The target was the S4 RNA-binding domain of ribosomal small subunit pseudouridine synthase A from Vibrio cholerae serotype O1. Its site combined helices and loops, with hydrophobic side chains, charged groups and exposed backbone.

Target sequence: MRLDKFLCDALGTTRKEATQLLKSGEVTVDDVVQKSGAFKLKETSCVEWQGREITLHGPRYIMMHKP

Starting nanobody (VHH): DVQLQESGGGSVQAGGSLTLSCTASGLDADRSYNGWYRQAPGKERELIATINSYGDTNYKDSVQGRFIITRDNTGDNTKSTVTLQMNRLKPEDTAVYYCNTFDFSTMSDTWGQGTRVTVSS

Predicted complex (target, then binder):
């Protein structure tokens, strides 16, 4: 999944807002600042913003992971 | 500049309910990301509930099913009222609660001053 799409889905940003957030240097992937929206996330990638891990949480994501 | 006004705290018996309110003004409310944090004495501040700009909610496991975050945007998109309904309160919920608003249109981050909640056994 592209990093910019991940931010749009998780935070509710527009594509432009995700790009601005990445350019600010406030987003890390595996403790490395990433400024490219095209960066491809792995299933194991840890995305952080504002000092916390960002994940895809929502009714749809929760339903997919229910036993 | 974004302005936040928090209200609704106080003391309640275990099993009771409280509603916290956080009104943000001077923002692009449709482009905001909102959260509630809390900090018990001697502990680190923890994130407990969020609502993203799409209205999707997320909760810390310790409050899931008891707390409900909602948001109502008004003032022609210049105001946002974020509410935390806290039900079936436990003494462990005793803390200072903080609201946070991030406005993606300006990339600005604003914190409330904190609202004390005390739950007696």
């Amino acid at each position: 999944m592209r990093l910019d799409k991940f931010l749009c889905d998780a935070l509710g940003t527009t594509r432009k807002e995700a790009t601005q957030l990445l350019k600010s240097g406030e987003v890390t992937v595996d403790d490395v600042v990433q400024k490219s929206g095209a960066f491809k996330l792995k299933e194991t990638s840890c995305v952080e913003w504002q000092g916390r891990e960002i994940t895809l949480h929502g009714p749809r994501y929760i339903m997919m992971h229910k036993p | 500049d974004v302005q936040l006004q928090e209200s609704g705290g106080g003391s309640v018996q275990a099993g009771g309910s409280l509603t916290l309110s956080c009104t943000a003004s001077g923002l692009d409310a449709d482009r905001s990301y909102n959260g509630w944090y809390r900090q018990a004495p001697g502990k680190e501040r923890e994130l407990i509930a969020t609502i993203n700009s799409y209205g999707d909610t997320n909760y810390k496991d310790s409050v899931q099913g008891r707390f409900i975050i909602t948001r109502d945007n008004t003032g022609d998109n210049t105001k946002s009222t974020v509410t935390l309904q806290m039900n079936r309160l436990k003494p462990e919920d005793t803390a200072v609660y903080y609201c946070n608003t991030f406005d993606f249109s300006t990339m600005s981050d604003t914190w409330g001053q904190g609202t004390r909640v005390t739950v007696s056994s």

All structures and binding effects described here were computed, not measured. Numbering runs sequentially along each chain, without an antibody scheme. Every swap was in the nanobody, and each variant was compared with the parent sequence, the best design so far.

The first variant, with isoleucine in place of Arg31 and threonine in place of Tyr33 in CDR1, plus arginine in place of Tyr54 in CDR2, was predicted to bind about equally well. Arg31 had formed a salt bridge with the target's Glu17, and Tyr33 had rested on its Leu11, Trp49 and Arg52. In a different pose, Ile31 lay against target Lys16, Glu17 and Gln20, while Thr33 hydrogen-bonded to Glu17, perhaps compensating. The parent stayed.

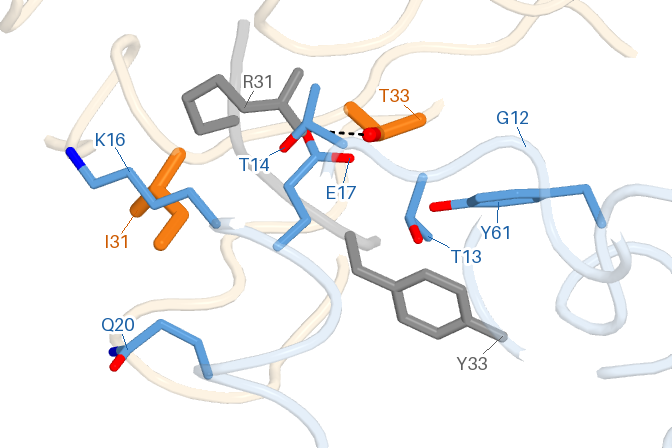
Isoleucine in place of Arg31 and threonine in place of Tyr33 near target Lys16, Glu17 and Gln20, with old side chains gray, new ones orange and target residues blue. The close-ups each come from a single predicted structure, whose polar contacts are dashed; the text counts only contacts that most of the models share.

With aspartate in place of Ser53 in CDR2, the nanobody was predicted to bind worse. Serine had hydrogen-bonded to the backbone of target Gly12, and the variant had no reliable pose. A negative charge may sit poorly against that loop.

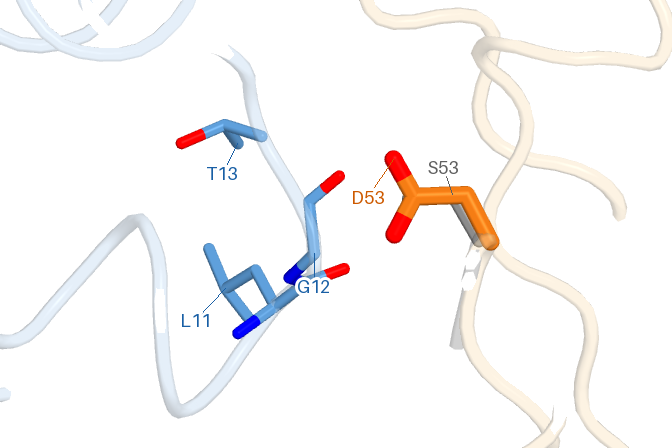
Aspartate in place of Ser53, overlaid on the parent's pose near target Leu11, Gly12 and Thr13.

Valine in place of Arg31, with glycine in place of Phe104 in CDR3, made the modelled interface deteriorate sharply. No dependable pose emerged. Valine could not supply the salt bridge, and glycine had no side chain to cover the target's Leu11, Thr13, Glu17 and Trp49. Either loss could have mattered.

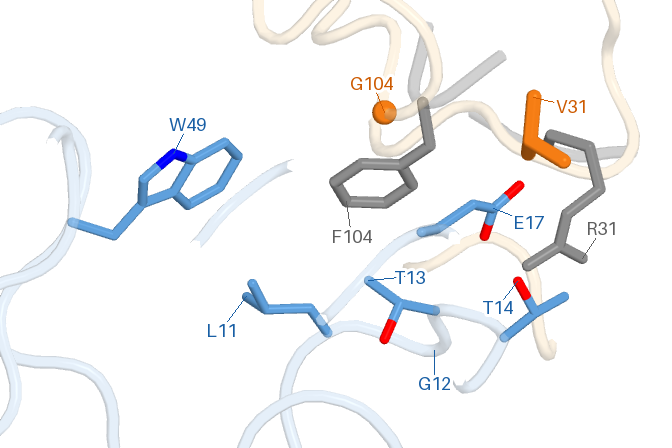
Glycine in place of Phe104 and valine in place of Arg31, overlaid on the parent's pose near target Leu11, Glu17 and Trp49.

The modelled interface improved with proline in place of Ser53 and aspartate in place of Asn58, both in CDR2. Proline gave up the hydrogen bond but stayed against target Gly12, and aspartate touched target His57 as asparagine had. These contacts did not explain the gain, though proline may have stiffened the loop. This variant became the parent.

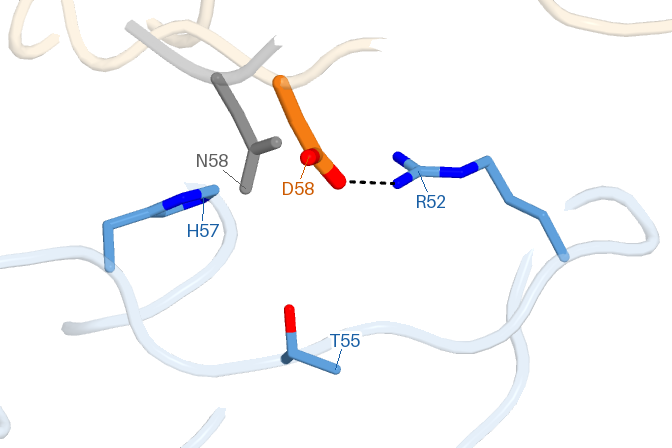
Aspartate in place of Asn58 near target Arg52, Thr55 and His57.

Glutamate in place of Tyr33 was predicted to bind far worse. The ring had covered the target's Leu11 and Trp49, and without it the placement became uncertain. In this parent, a charged side chain apparently could not make up for that hydrophobic contact.

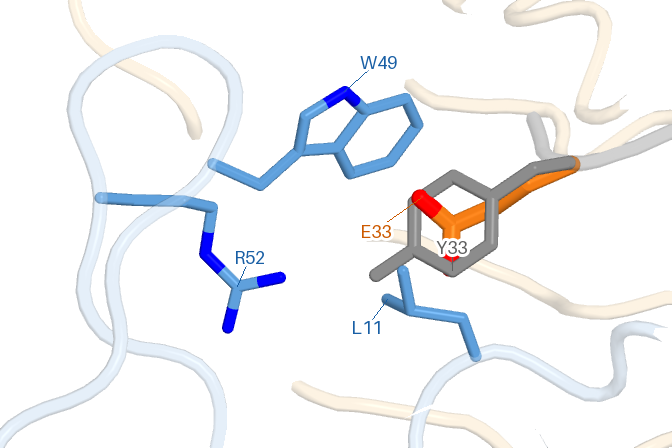
Glutamate in place of Tyr33, overlaid on the parent's pose near target Leu11, Trp49 and Arg52.

A variant carrying asparagine in place of Asp58 and methionine in place of Phe104 was predicted to bind much worse, and had no trustworthy pose. Flexible methionine may have been a poor substitute for a flat ring against target Leu11 and Trp49, but the reversal beside target His57 could also have contributed.

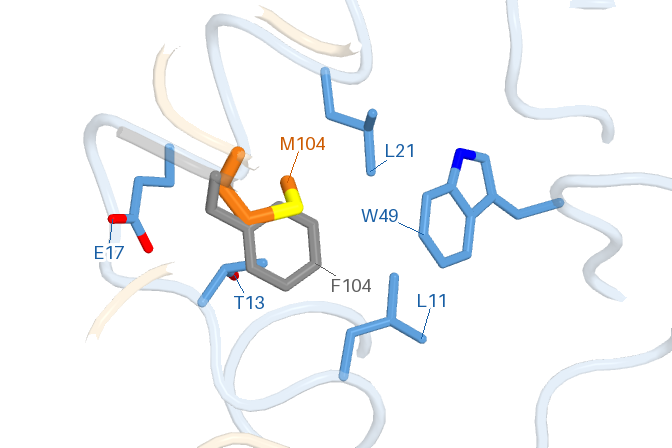
Methionine in place of Phe104, overlaid on the parent's pose near target Leu11, Thr13 and Trp49.

Lysine in place of Tyr54 and leucine in place of Thr57 in CDR2, with asparagine in place of Asp109 in CDR3, improved the modelled interface. Lysine kept tyrosine's contact with target Gly12 and added a hydrogen bond to the backbone of target Cys8, plausibly because its amine suits exposed carbonyls. Asn109 hydrogen-bonded to target Gln50, which aspartate had only grazed in the parent, while position 57 remained peripheral. All three swaps were carried forward, their separate effects unknown.

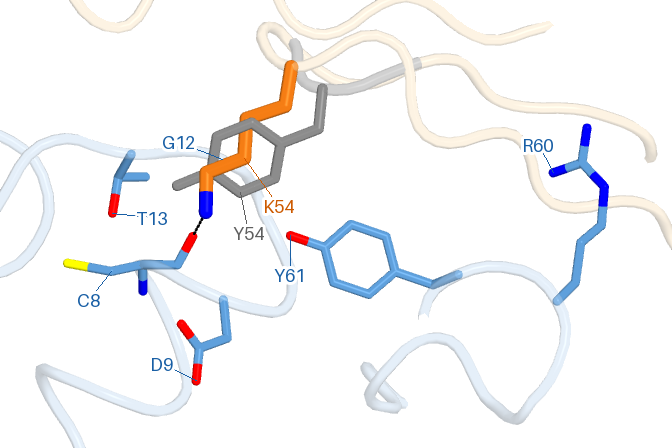
Lysine in place of Tyr54 near target Cys8, Asp9 and Gly12.

Predicted binding became far worse with arginine in place of Asn52 and leucine in place of Pro53 in CDR2. Asparagine had hydrogen-bonded to the backbone of target Ala10 and packed against target Leu11, whereas arginine hardly reached the surface. The pose shifted, costing Lys54 its hydrogen bond and Phe104 its contact with Leu11. The larger side chains probably fitted poorly here.

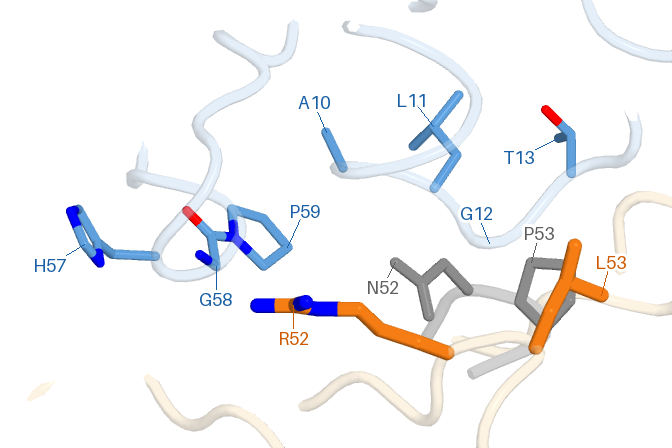
Arginine in place of Asn52 and leucine in place of Pro53 near target Ala10, Leu11, Gly12 and Thr13.

Arginine in place of Asn100 and leucine in place of Phe104, both in CDR3, caused a large deterioration of the modelled interface, leaving no credible pose. Asn100 had only brushed target Gln50, so the well-packed phenylalanine seemed the likelier loss, although arginine's bulk could have interfered too.

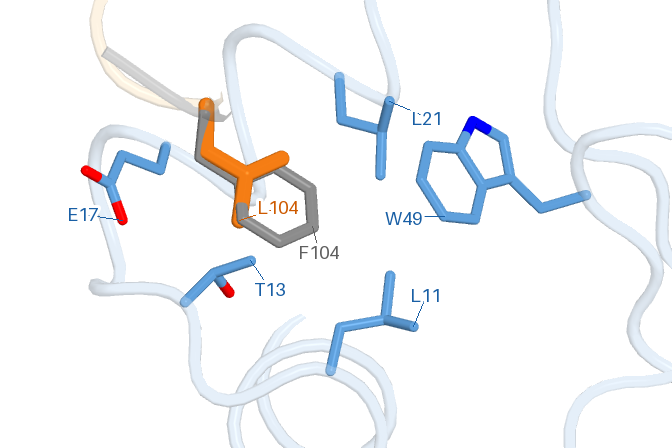
Leucine in place of Phe104, overlaid on the parent's pose near target Leu11, Thr13 and Trp49.

Leucine in place of Phe102 in CDR3, on its own, was predicted to bind much worse. Phenylalanine had spanned the target's Leu21 and Trp49, but leucine reached only Trp49. Phe104 also lost target Leu11 and Asn109 its hydrogen bond, suggesting that the branched replacement unsettled the surrounding loop.

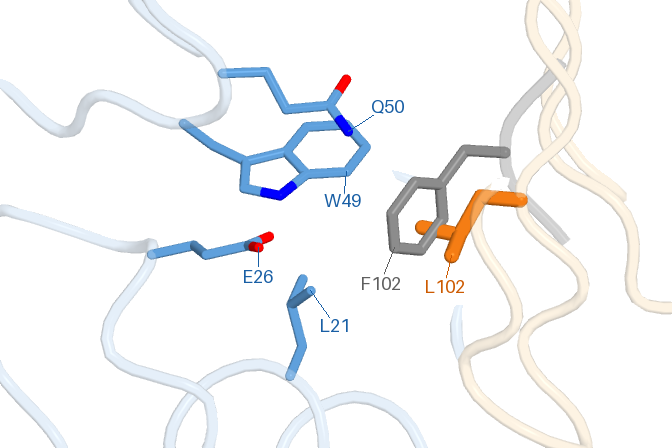
Leucine in place of Phe102 near target Leu21, Trp49 and Gln50.

The modelled interface deteriorated greatly with tryptophan in place of Tyr33, isoleucine in place of Thr50 in CDR2 and arginine in place of Asn100. Tyrosine had contacted target Leu11, Trp49 and Arg52, hydrogen-bonding to the last, and tryptophan retained only Trp49. Ile50 made no consistent contact. Arg100 gained a hydrogen bond to target Gln50 as Asn109 lost one, so it probably added little.

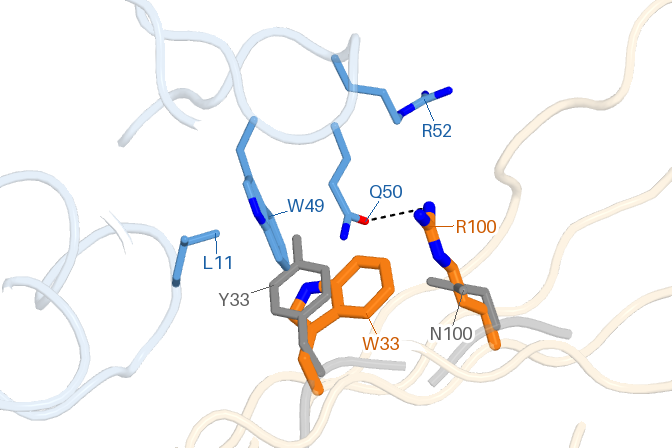
Tryptophan in place of Tyr33 and arginine in place of Asn100 near target Trp49, Gln50 and Arg52.

Serine in place of Arg31, paired with valine in place of Tyr33, was predicted to bind far worse. Serine lost both the salt bridge to target Glu17 and a hydrogen bond to the backbone of target Gly12, and valine touched only target Trp49. A new bond from Lys54 to the backbone of target Asp9 apparently could not offset these losses.

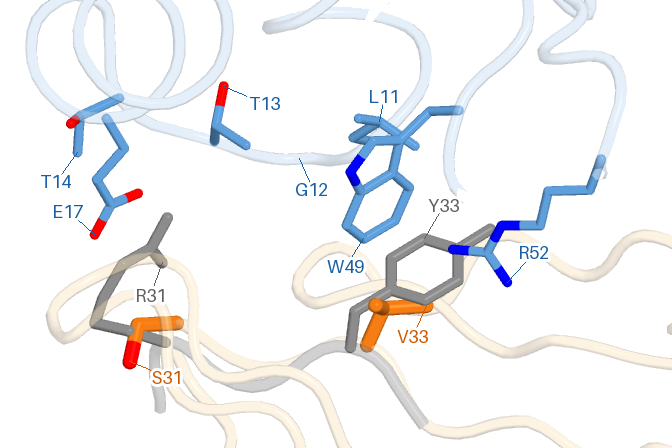
Valine in place of Tyr33 and serine in place of Arg31 near target Gly12, Glu17, Trp49 and Arg52.

Valine in place of both Thr50 and Pro53 left the modelled interface about as good as before. Position 50 still only skimmed target Arg52. Val53 added packing and a backbone hydrogen bond with target Leu11, a bond that proline's nitrogen cannot donate. However, Arg31 and Lys54 lost their bonds to the target's backbone, perhaps cancelling the gain. The parent was retained.

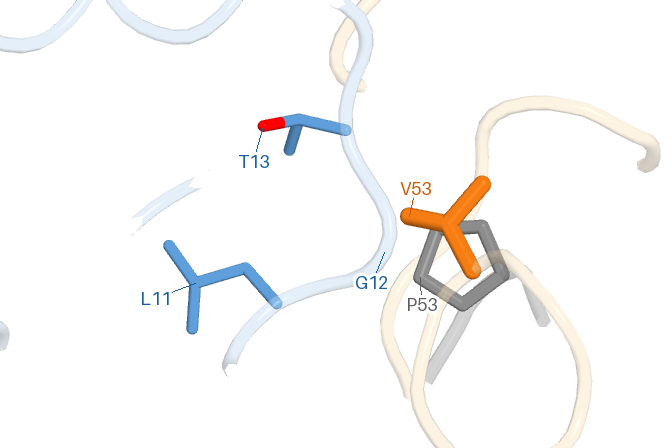
Valine in place of Pro53 near target Leu11, Gly12 and Thr13.

Glutamate in place of Tyr33, now in the parent carrying Lys54, Leu57 and Asn109, was predicted to bind better. It exchanged the ring's packing and hydrogen bond for a salt bridge with target Arg52. Lys54 moved its backbone bond from target Cys8 to Asp9, and Asn109 let go of target Gln50. The same swap had been very costly earlier, so the intervening changes may have steadied the pose enough for the charges to pair. This variant became the parent.

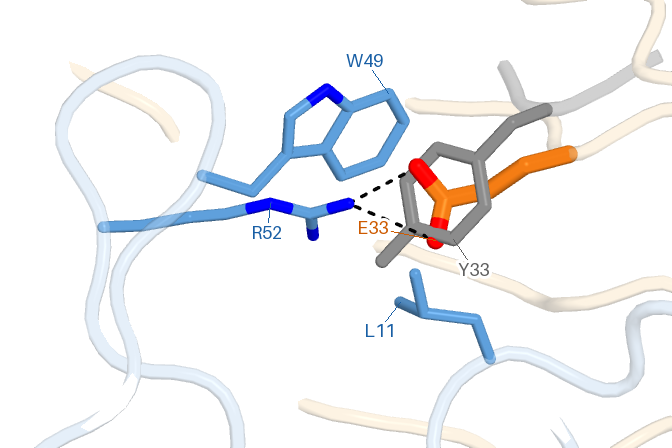
Glutamate in place of Tyr33 near target Leu11, Trp49 and Arg52.

With tyrosine in place of Arg31, threonine in place of Asn52 and histidine in place of Phe102, the modelled interface deteriorated severely. No reliable pose remained. The swaps removed a charge pair, altered a backbone-binding side chain and put a polar ring where phenylalanine had met target Leu21 and Trp49, so no single cause could be identified.

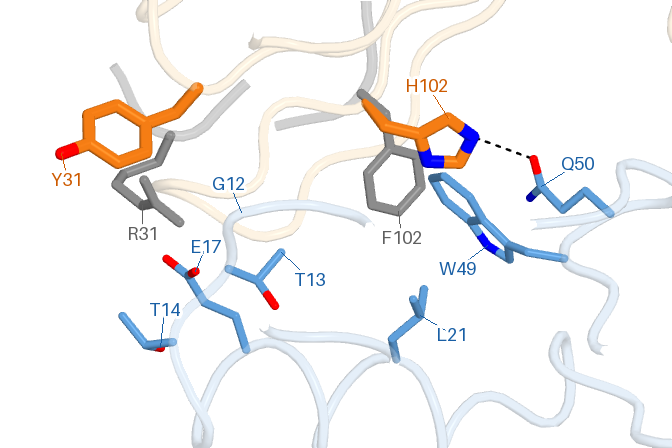
Tyrosine in place of Arg31 and histidine in place of Phe102, overlaid on the parent's pose near target Glu17, Leu21 and Trp49.

Phenylalanine in place of Tyr59 in CDR2 and methionine in place of Phe102 were together predicted to bind about as well as the parent, which stayed. Position 59 had no lasting target contact either way. Like leucine earlier, methionine kept target Trp49 and lost Leu21. This time, though, framework Tyr37 gained hydrogen bonds to target Gln50 and Arg52, and Asn100 gained one to Gln50, possibly making up the difference.

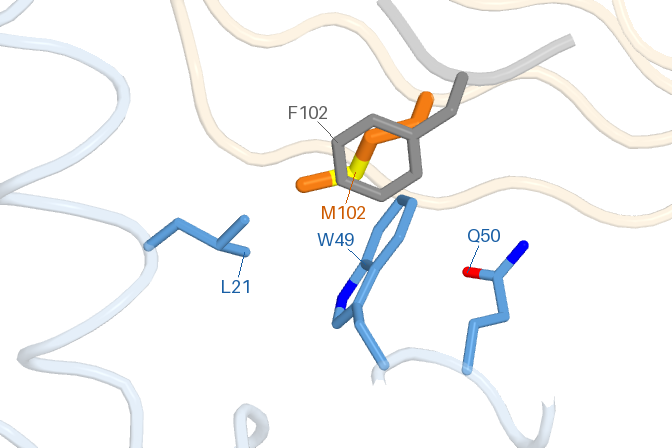
Methionine in place of Phe102 near target Leu21, Trp49 and Gln50.

The best design overall carried Glu33, Pro53, Lys54, Leu57, Asp58 and Asn109. It was predicted to bind far better than the starting nanobody, with a confidently modelled interface.

Final sequence: DVQLQESGGGSVQAGGSLTLSCTASGLDADRSENGWYRQAPGKERELIATINPKGDLDYKDSVQGRFIITRDNTGDNTKSTVTLQMNRLKPEDTAVYYCNTFDFSTMSNTWGQGTRVTVSS

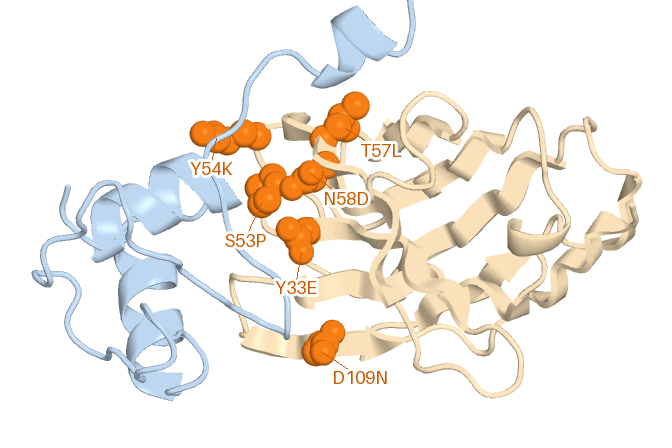
The whole final complex, with the target pale blue, the nanobody pale orange and side chains that differ from the start as orange spheres.

The predictions favored hydrophobic CDR3 side chains over the target's Leu11, Leu21 and Trp49, supplied by Phe102, Phe104 and Met107. Every variant lacking Phe104 fared far worse, though each carried another swap, and position 102 tolerated methionine in one setting but not leucine in another.

In CDR1, they favored complementary charges: Arg31 against target Glu17, and Glu33 against target Arg52, the latter only once Lys54, Leu57 and Asn109 were present. In CDR2, they favored Asn52 and Lys54 donating hydrogen bonds to the target's backbone, with compact proline or valine at 53 against target Gly12. They argued against aspartate at 53, enlarging 52 and 53 together, and assuming that a swap behaves alike in every parent.